Substitutions in a minibinder against a Nocardioides DUF3515 protein

The target was a DUF3515 domain-containing protein from Nocardioides, possibly just one domain of it.

Target sequence: MLVAACGGPVEIARPPSRDRAACEALADRLPERLADLDPVPFTPEDADGGAWGDPPITLTCGVGVPRGFGPASSCIAANGVDWFAPDDETQDNDSDITLTTVTLTPRVRLHVPATYRGGTLAAALVDLAGPLTETLTAGTRCL

Starting minibinder: NNINPAKSTPEELIAEREKEAERARSLEGKARDEALVDLQIFYKRAYPHLDPENQAKLRAIFKAVERRFLQ

Predicted structure:
Amino acid sequence: MLVAACGGPVEIARPPSRDRAACEALADRLPERLADLDPVPFTPEDADGGAWGDPPITLTCGVGVPRGFGPASSCIAANGVDWFAPDDETQDNDSDITLTTVTLTPRVRLHVPATYRGGTLAAALVDLAGPLTETLTAGTRCL
Amino acid sequence: NNINPAKSTPEELIAEREKEAERARSLEGKARDEALVDLQIFYKRAYPHLDPENQAKLRAIFKAVERRFLQ
């Protein structure tokens, strides 16, 4: 069905129950605007996530270990926060990119549409570093 | 930064990163933080397209600018 592809509502998964308290704290600290993009509505309203811009950058709190992440993986660091993304997405500026904070508990996923692969992506990661480090628990850094 | 690593010469890639690293060192605050993220993304995009000698040059530039991310 193409209805969602034709402008359906932004959907963000709720965190699992074990992550709810931390994800609520994060949601309270998320910026109203991300990389100068305005917030957009998402469903369910209590997902403890965020959405900004059109097409939207979306943030989901309380996600699993991303496919492809392992001991040899390198990360992108933004002010103390390590983000994993697949190499094929990182290397292709014409693709969407999905980044995961693999060294934070709970893990956070950021999905970034291809249109933002220039400076907007960097700005978003920098804008999120404060909220993430202030509310979530850090583990061993990527190296 | 509009450079395409797959369509650039090694000399162009190294020169572009040296230019951007110097720019990052002249910036402050959020702008510098963003430039450092951009350099990491460029590093990941460029690295697989370079021979070992040029990979070493790019790593040296990366370390000079990205010390906060490596320490």

All structures and binding changes here came from a model's predictions, and none was measured.

The first step was K30F/D33K/V37I/R68Y. On the binder's second helix, Lys30 had formed a salt bridge with target Asp127, Asp33 had hydrogen-bonded to target Asn79, and both had rested on target Val126. Val37 had sat against target Ala78 and Ala122, while Arg68, on the third helix, had no lasting contact. The model judged the variant less likely to bind. The binder shifted, putting Phe30 on target Ile76, Thr90, Ile97 and Leu121 and Ile37 on target Gly118, with Lys33 and Tyr68 unengaged. The new ring may have favored a different hydrophobic patch at the expense of the original polar contacts.

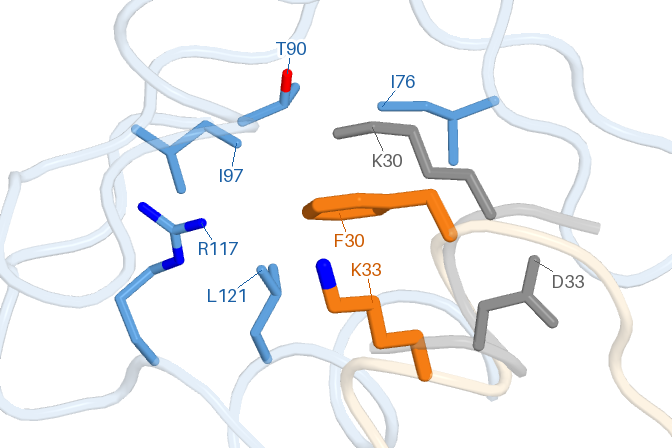
K30F and D33K near target Ile76, Thr90 and Leu121, with the old binder laid onto the new pose, old side chains in gray, new ones in orange and target residues in blue. The close-ups each come from a single predicted structure, whose polar contacts are dashed; the text counts only contacts that most of the models share.

R45K changed a second-helix arginine that lay against target Gln91 and Asn93. Predicted binding became less likely. Lysine reached the same residues, so the contacts did not explain the loss, though arginine's broad, flat guanidinium group may suit those amides better.

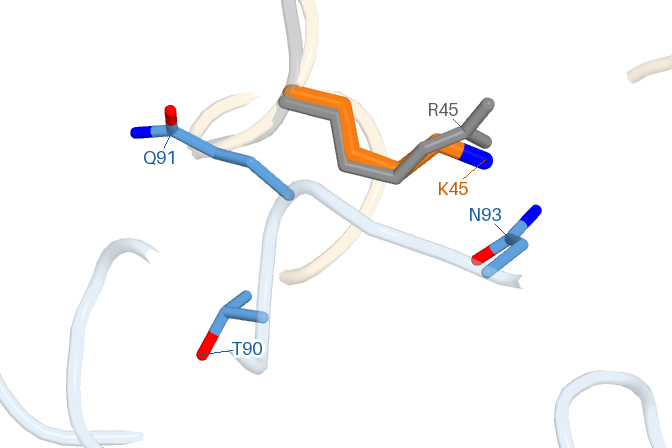
R45K beside target Thr90, Gln91 and Asn93.

K30R/Q40N/K44R altered the salt-bridging lysine and two more second-helix residues. Gln40 had lain on target Ile76 and Ala77, hydrogen-bonding to the latter's backbone, and Lys44 had hydrogen-bonded to target Ser74 while leaning on Ile76 and Thr90. By the model, this variant was far less likely to bind. Arg30 kept the salt bridge and added a bond to the backbone of target Ala123. Asn40 kept its backbone bond but packed less, and binder Glu34 lost touch with target Ala122. Arg44 traded all the lysine's partners for target Cys75. Side-chain length and shape probably mattered, since the charges were unchanged.

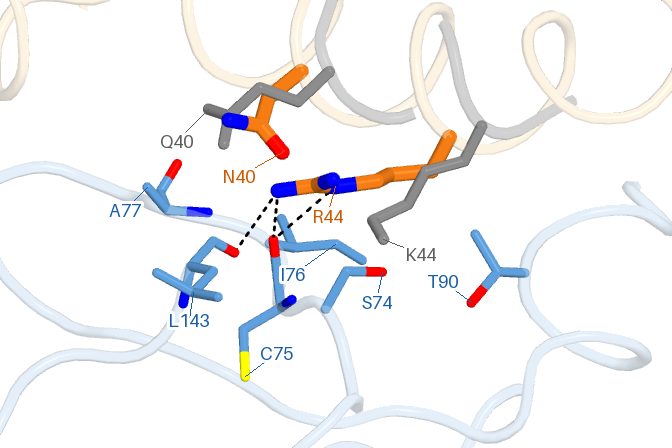
K44R and Q40N with target Ser74, Cys75, Ile76 and Ala77.

Next came D33T/E34L/R45L. Binder Glu34 had covered Ala122, Ala123 and Val126 on a target helix, while Asp33 and Arg45 had met the target's loop amides. The modelled chance of binding fell sharply, and no reliable placement emerged. Leucine may have been a poor partner for the polar surface facing position 45, but its effect was not isolated.

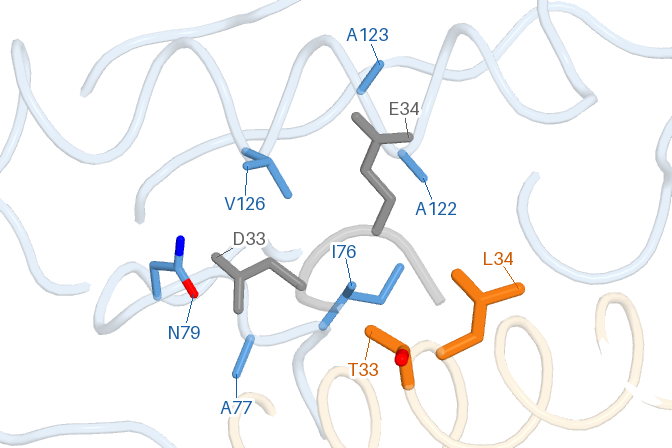
E34L and D33T laid onto the earlier pose, near target Asn79, Ala122 and Val126.

D33E/V37F/D38F/Q40P replaced the binder's contacts with the target stretch from Ile76 to Asn79, along with Asp38, which only grazed target Gly118 and Ala122. The model found binding much less likely and could not settle on a pose. Proline tends to break a helix, and phenylalanine may have been too bulky for the valine's place between two target alanines.

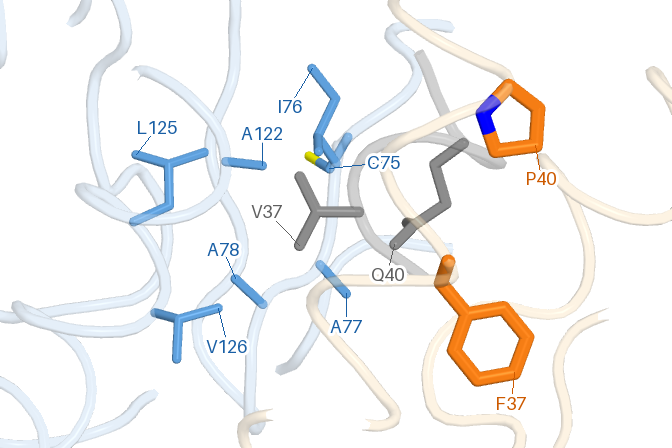
V37F and Q40P with target Ile76, Ala77, Ala78 and Ala122.

R59D reversed the charge of a third-helix residue that made no consistent contact with the target. The predicted likelihood of binding stayed about level. Aspartate made no contact either, and the starting sequence remained the best design so far.

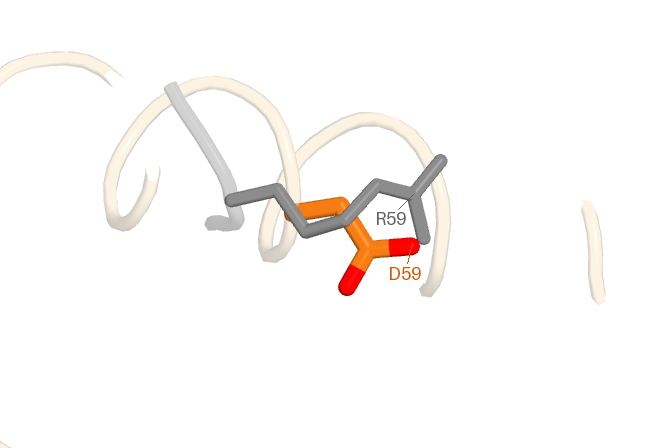
R59D, with no target residue close enough to draw.

E34G/V37M/K44D/R45N ran along the binder's second helix, from the residues on target Ala122 to those on target Ser74 and Gln91. Binding was far less likely in the prediction, which gave no trustworthy complex. Glycine may have loosened the helix, and the short aspartate and asparagine may have lacked the reach of the residues they replaced.

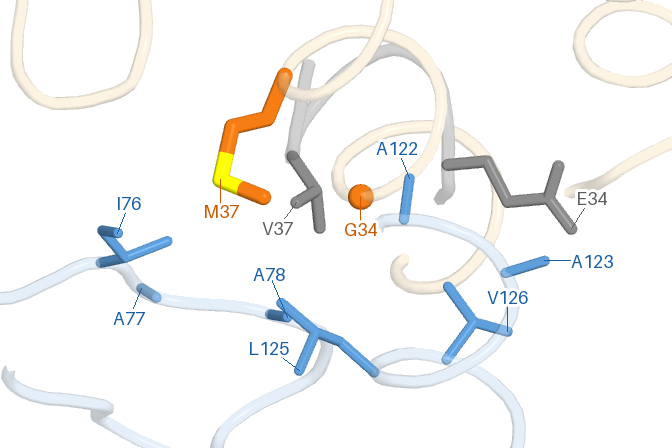
V37M and E34G near target Ala78, Ala122, Ala123 and Val126.

E34L/Q40L/R45L put leucines where the binder had met target Val126, Ala77 and Gln91, respectively. The model rated the result much less likely to bind, with its position uncertain. Leucine favors helices, but its side chain cannot make glutamine's hydrogen bond to the target backbone, which was one plausible cost.

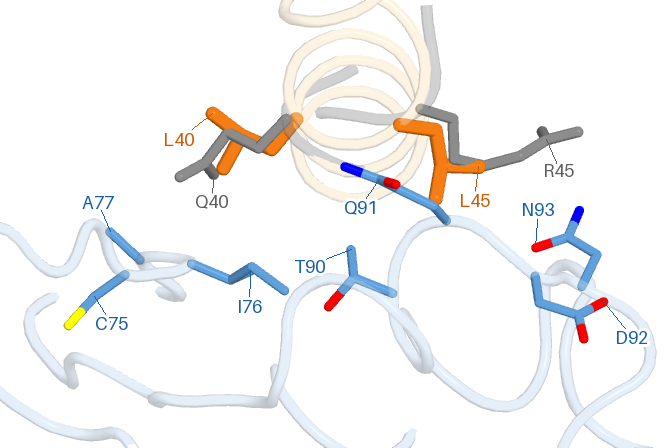
R45L and Q40L laid onto the earlier pose, beside target Ile76, Ala77, Gln91 and Asn93.

In K30E/R68I/F69M, the binder's Lys30 had paired with target Asp127, its Arg68 had been free, and its Phe69 had brushed target Asn79. Predicted odds of binding dropped steeply. There was no dependable pose to inspect, but a glutamate facing Asp127 would probably have turned attraction into repulsion.

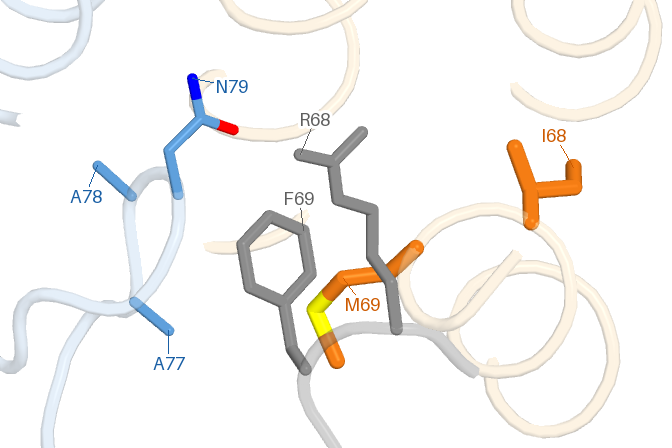
F69M and R68I laid onto the earlier pose, with target Ala77, Ala78 and Asn79.

N4D/R59D/K63G changed a loop residue near the binder's N-terminus and two third-helix residues, none in regular contact with the target. The model considered this variant more likely to bind, and it became the best design so far. The new residues also stayed off the target, so contacts did not account for the gain. Since R59D alone had been neutral, the other substitutions or the combination presumably mattered.

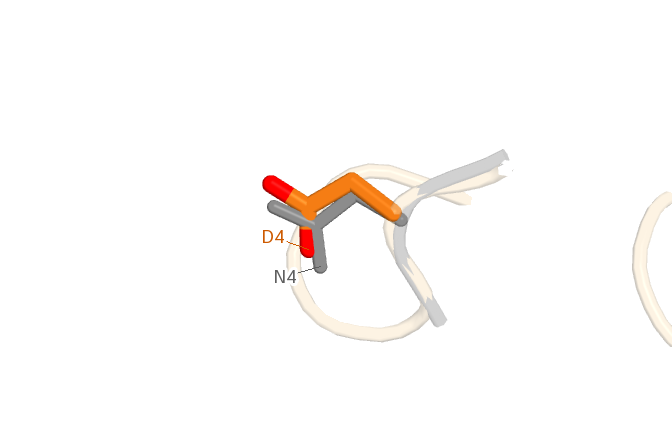
N4D, with no target residue within drawing distance.

On that background came D33S/L39F/R67E/R68E. Of the old binder residues, only Asp33 had engaged the target, at Asn79 and Val126. Binding became more likely by the model, and all four substitutions were carried forward. Ser33 kept the hydrogen bond to Asn79 and the contact with Val126, while the other three stayed clear of the interface. A small hydroxyl side chain thus seemed sufficient at position 33, although the gain could also have come from internal packing or surface charge.

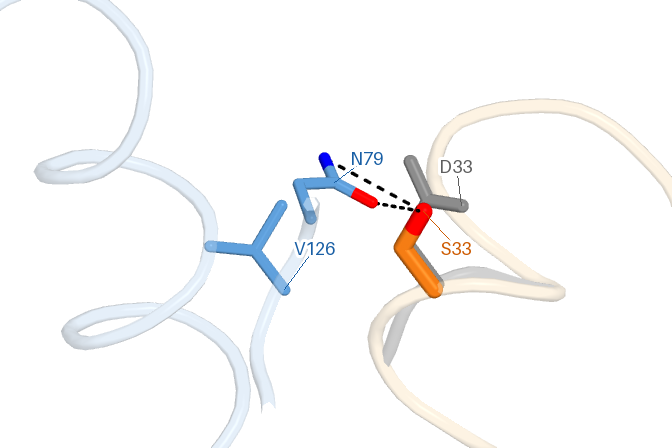
D33S beside target Asn79 and Val126.

Q40M/R45V/E66M/L70Y replaced the binder's partners for target Ala77 and Gln91, plus Glu66 and Leu70, which had skimmed target Leu143 and Arg141, respectively. Against the best design so far, it was predicted far less likely to bind. No clear docking arrangement appeared, perhaps because positions 40 and 45 had again lost their polar tips.

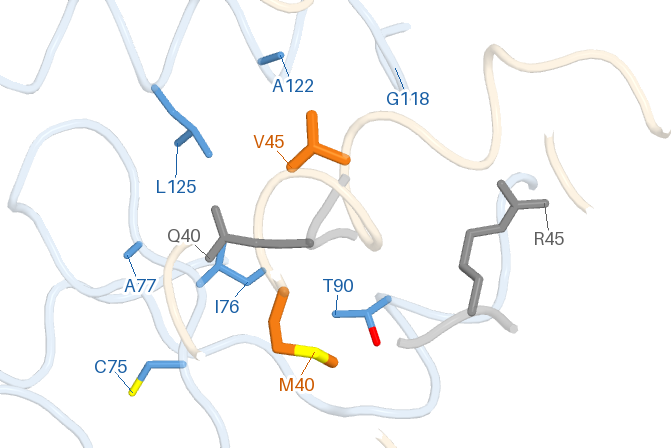
Q40M and R45V with target Ile76, Ala77 and Thr90.

K30R/E34H/V37N/K44R changed three binder residues facing the target helix around Ala122 and Val126, and the lysine bonded to target Ser74. The computed likelihood of binding fell a long way, leaving the pose unresolved. Asparagine may have been too polar for the valine's site. K30R and K44R had also shared an earlier large loss, though neither was tried alone.

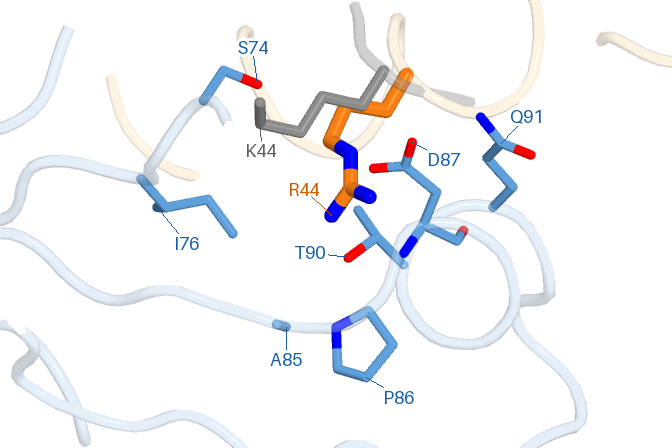
K44R laid onto the earlier pose, near target Ser74, Ile76 and Thr90.

P48D replaced a second-helix proline that rested on target Gln91. This single substitution made binding far less likely, according to the model. Asp48 hardly reached Gln91. The proline ring may have supplied a snug contact or shaped that part of the helix, and a negative charge may have been unwelcome there.

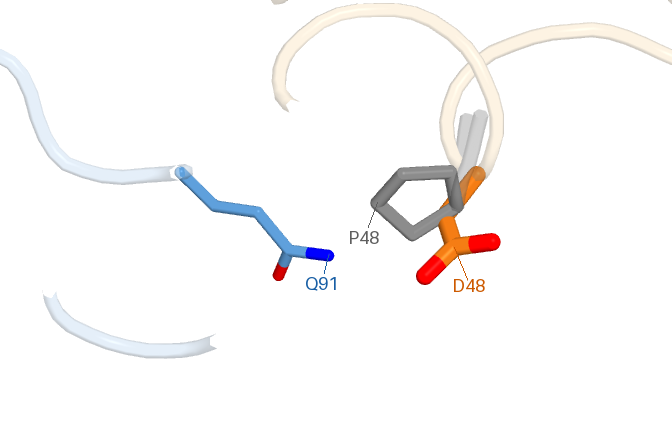
P48D beside target Gln91.

E34S shortened the binder side chain lying across target Ala122, Ala123 and Val126. The model saw essentially no change in the chance of binding, and the substitution was not kept. Serine only grazed those residues, suggesting that the glutamate's packing was dispensable and that losing it did not by itself explain the earlier drops.

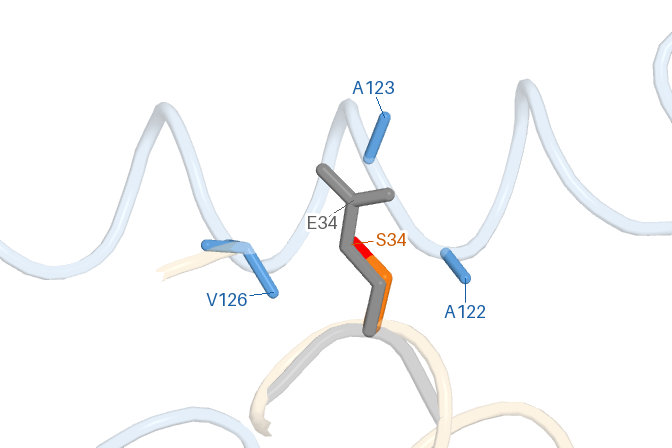
E34S with target Ala122, Ala123 and Val126.

The next step was D38M/Q40L/K44Y, all on the binder's second helix. Asp38 had brushed target Gly118, Gly119 and Ala122, while Gln40 and Lys44 had both rested on target Ile76 and hydrogen-bonded to the target's Ala77 backbone and Ser74, respectively. The model made this variant far less likely to bind and could not place it reliably. Disrupting those two hydrogen bonds may have been responsible, though the three substitutions were not tested separately.

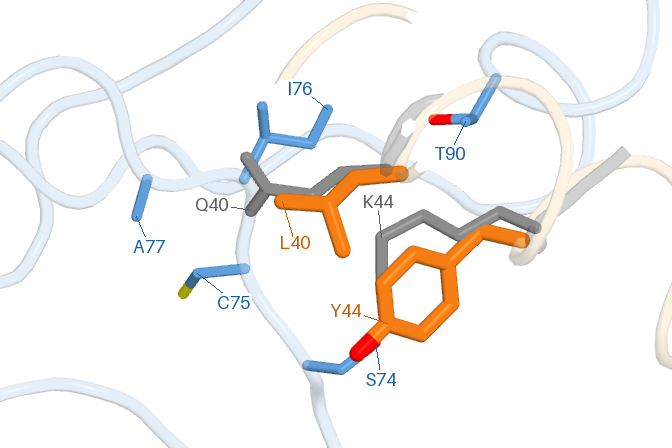
K44Y and Q40L laid onto the earlier pose, beside target Ser74, Ile76, Ala77 and Thr90.

R17Q removed a positive charge from the binder's first helix, at a position with no persistent target contact. The variant came out more likely to bind in the model and became the best design so far. Gln17 did not engage the target either, so the effect was presumably indirect, through overall charge or the binder's own fold.

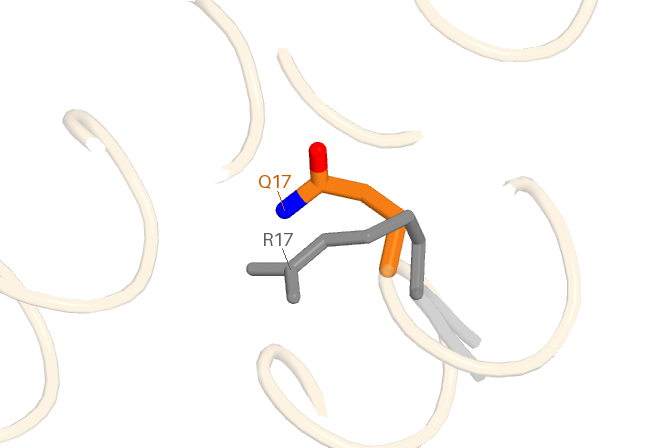
R17Q, with no target residue near enough to show.

E34M/V37E/E66F/Q71I changed two binder residues resting on target Ala122, along with binder Glu66, by then out of contact, and Gln71, which lightly touched target Arg141. The model put binding as much less likely and offered no convincing pose. Burying a charge at position 37 was a plausible cause, though not one tested separately.

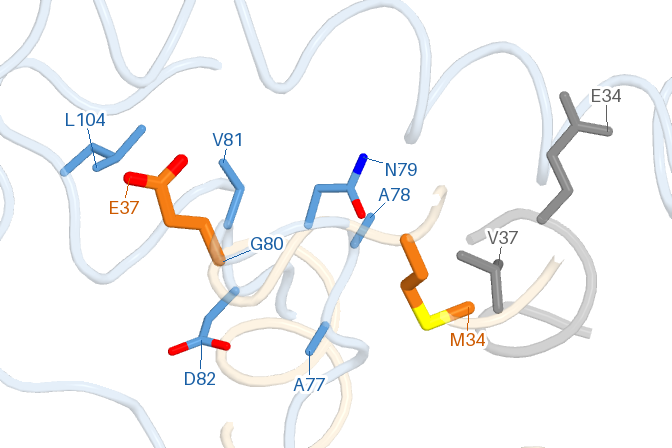
E34M and V37E laid onto the earlier pose, near target Ala77, Ala78 and Asn79.

The best design overall carried N4D/R17Q/D33S/L39F/R59D/K63G/R67E/R68E. By the model, it was far more likely to bind than the start, and its interface was confidently predicted.

Final sequence: NNIDPAKSTPEELIAEQEKEAERARSLEGKARSEALVDFQIFYKRAYPHLDPENQAKLDAIFGAVEEEFLQ

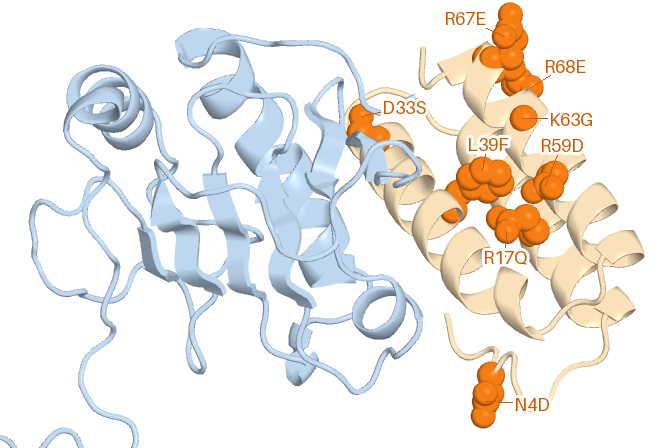
The whole final complex, with the target in pale blue, the binder in pale orange and the side chains that differ from the start as orange spheres.

The predictions favored an interface carried by the binder's second helix. At its center, the aliphatic Val37 and Ile41 covered target Ile76, Ala78, Leu121 and Ala122. Around them, the model preferred a positive Lys30 for target Asp127, a small hydrogen-bonding residue such as Ser33 for target Asn79, the amide of Gln40 for the target Ala77 backbone, and the long, slender Lys44 for target Ser74. Single substitutions gave the clearest support for keeping binder Arg45 and Pro48 beside target Gln91, while position 34 accepted either glutamate or serine.

The model disfavored variants with bulky or polar residues at position 37, nonpolar residues at 40 or 45, or a negative charge at 30, 44 or 48, although most of that evidence came from combined substitutions. Every predicted gain preserved the main contacts and removed positive charge away from the interface, but that pattern was only suggestive, since R59D alone made no clear difference.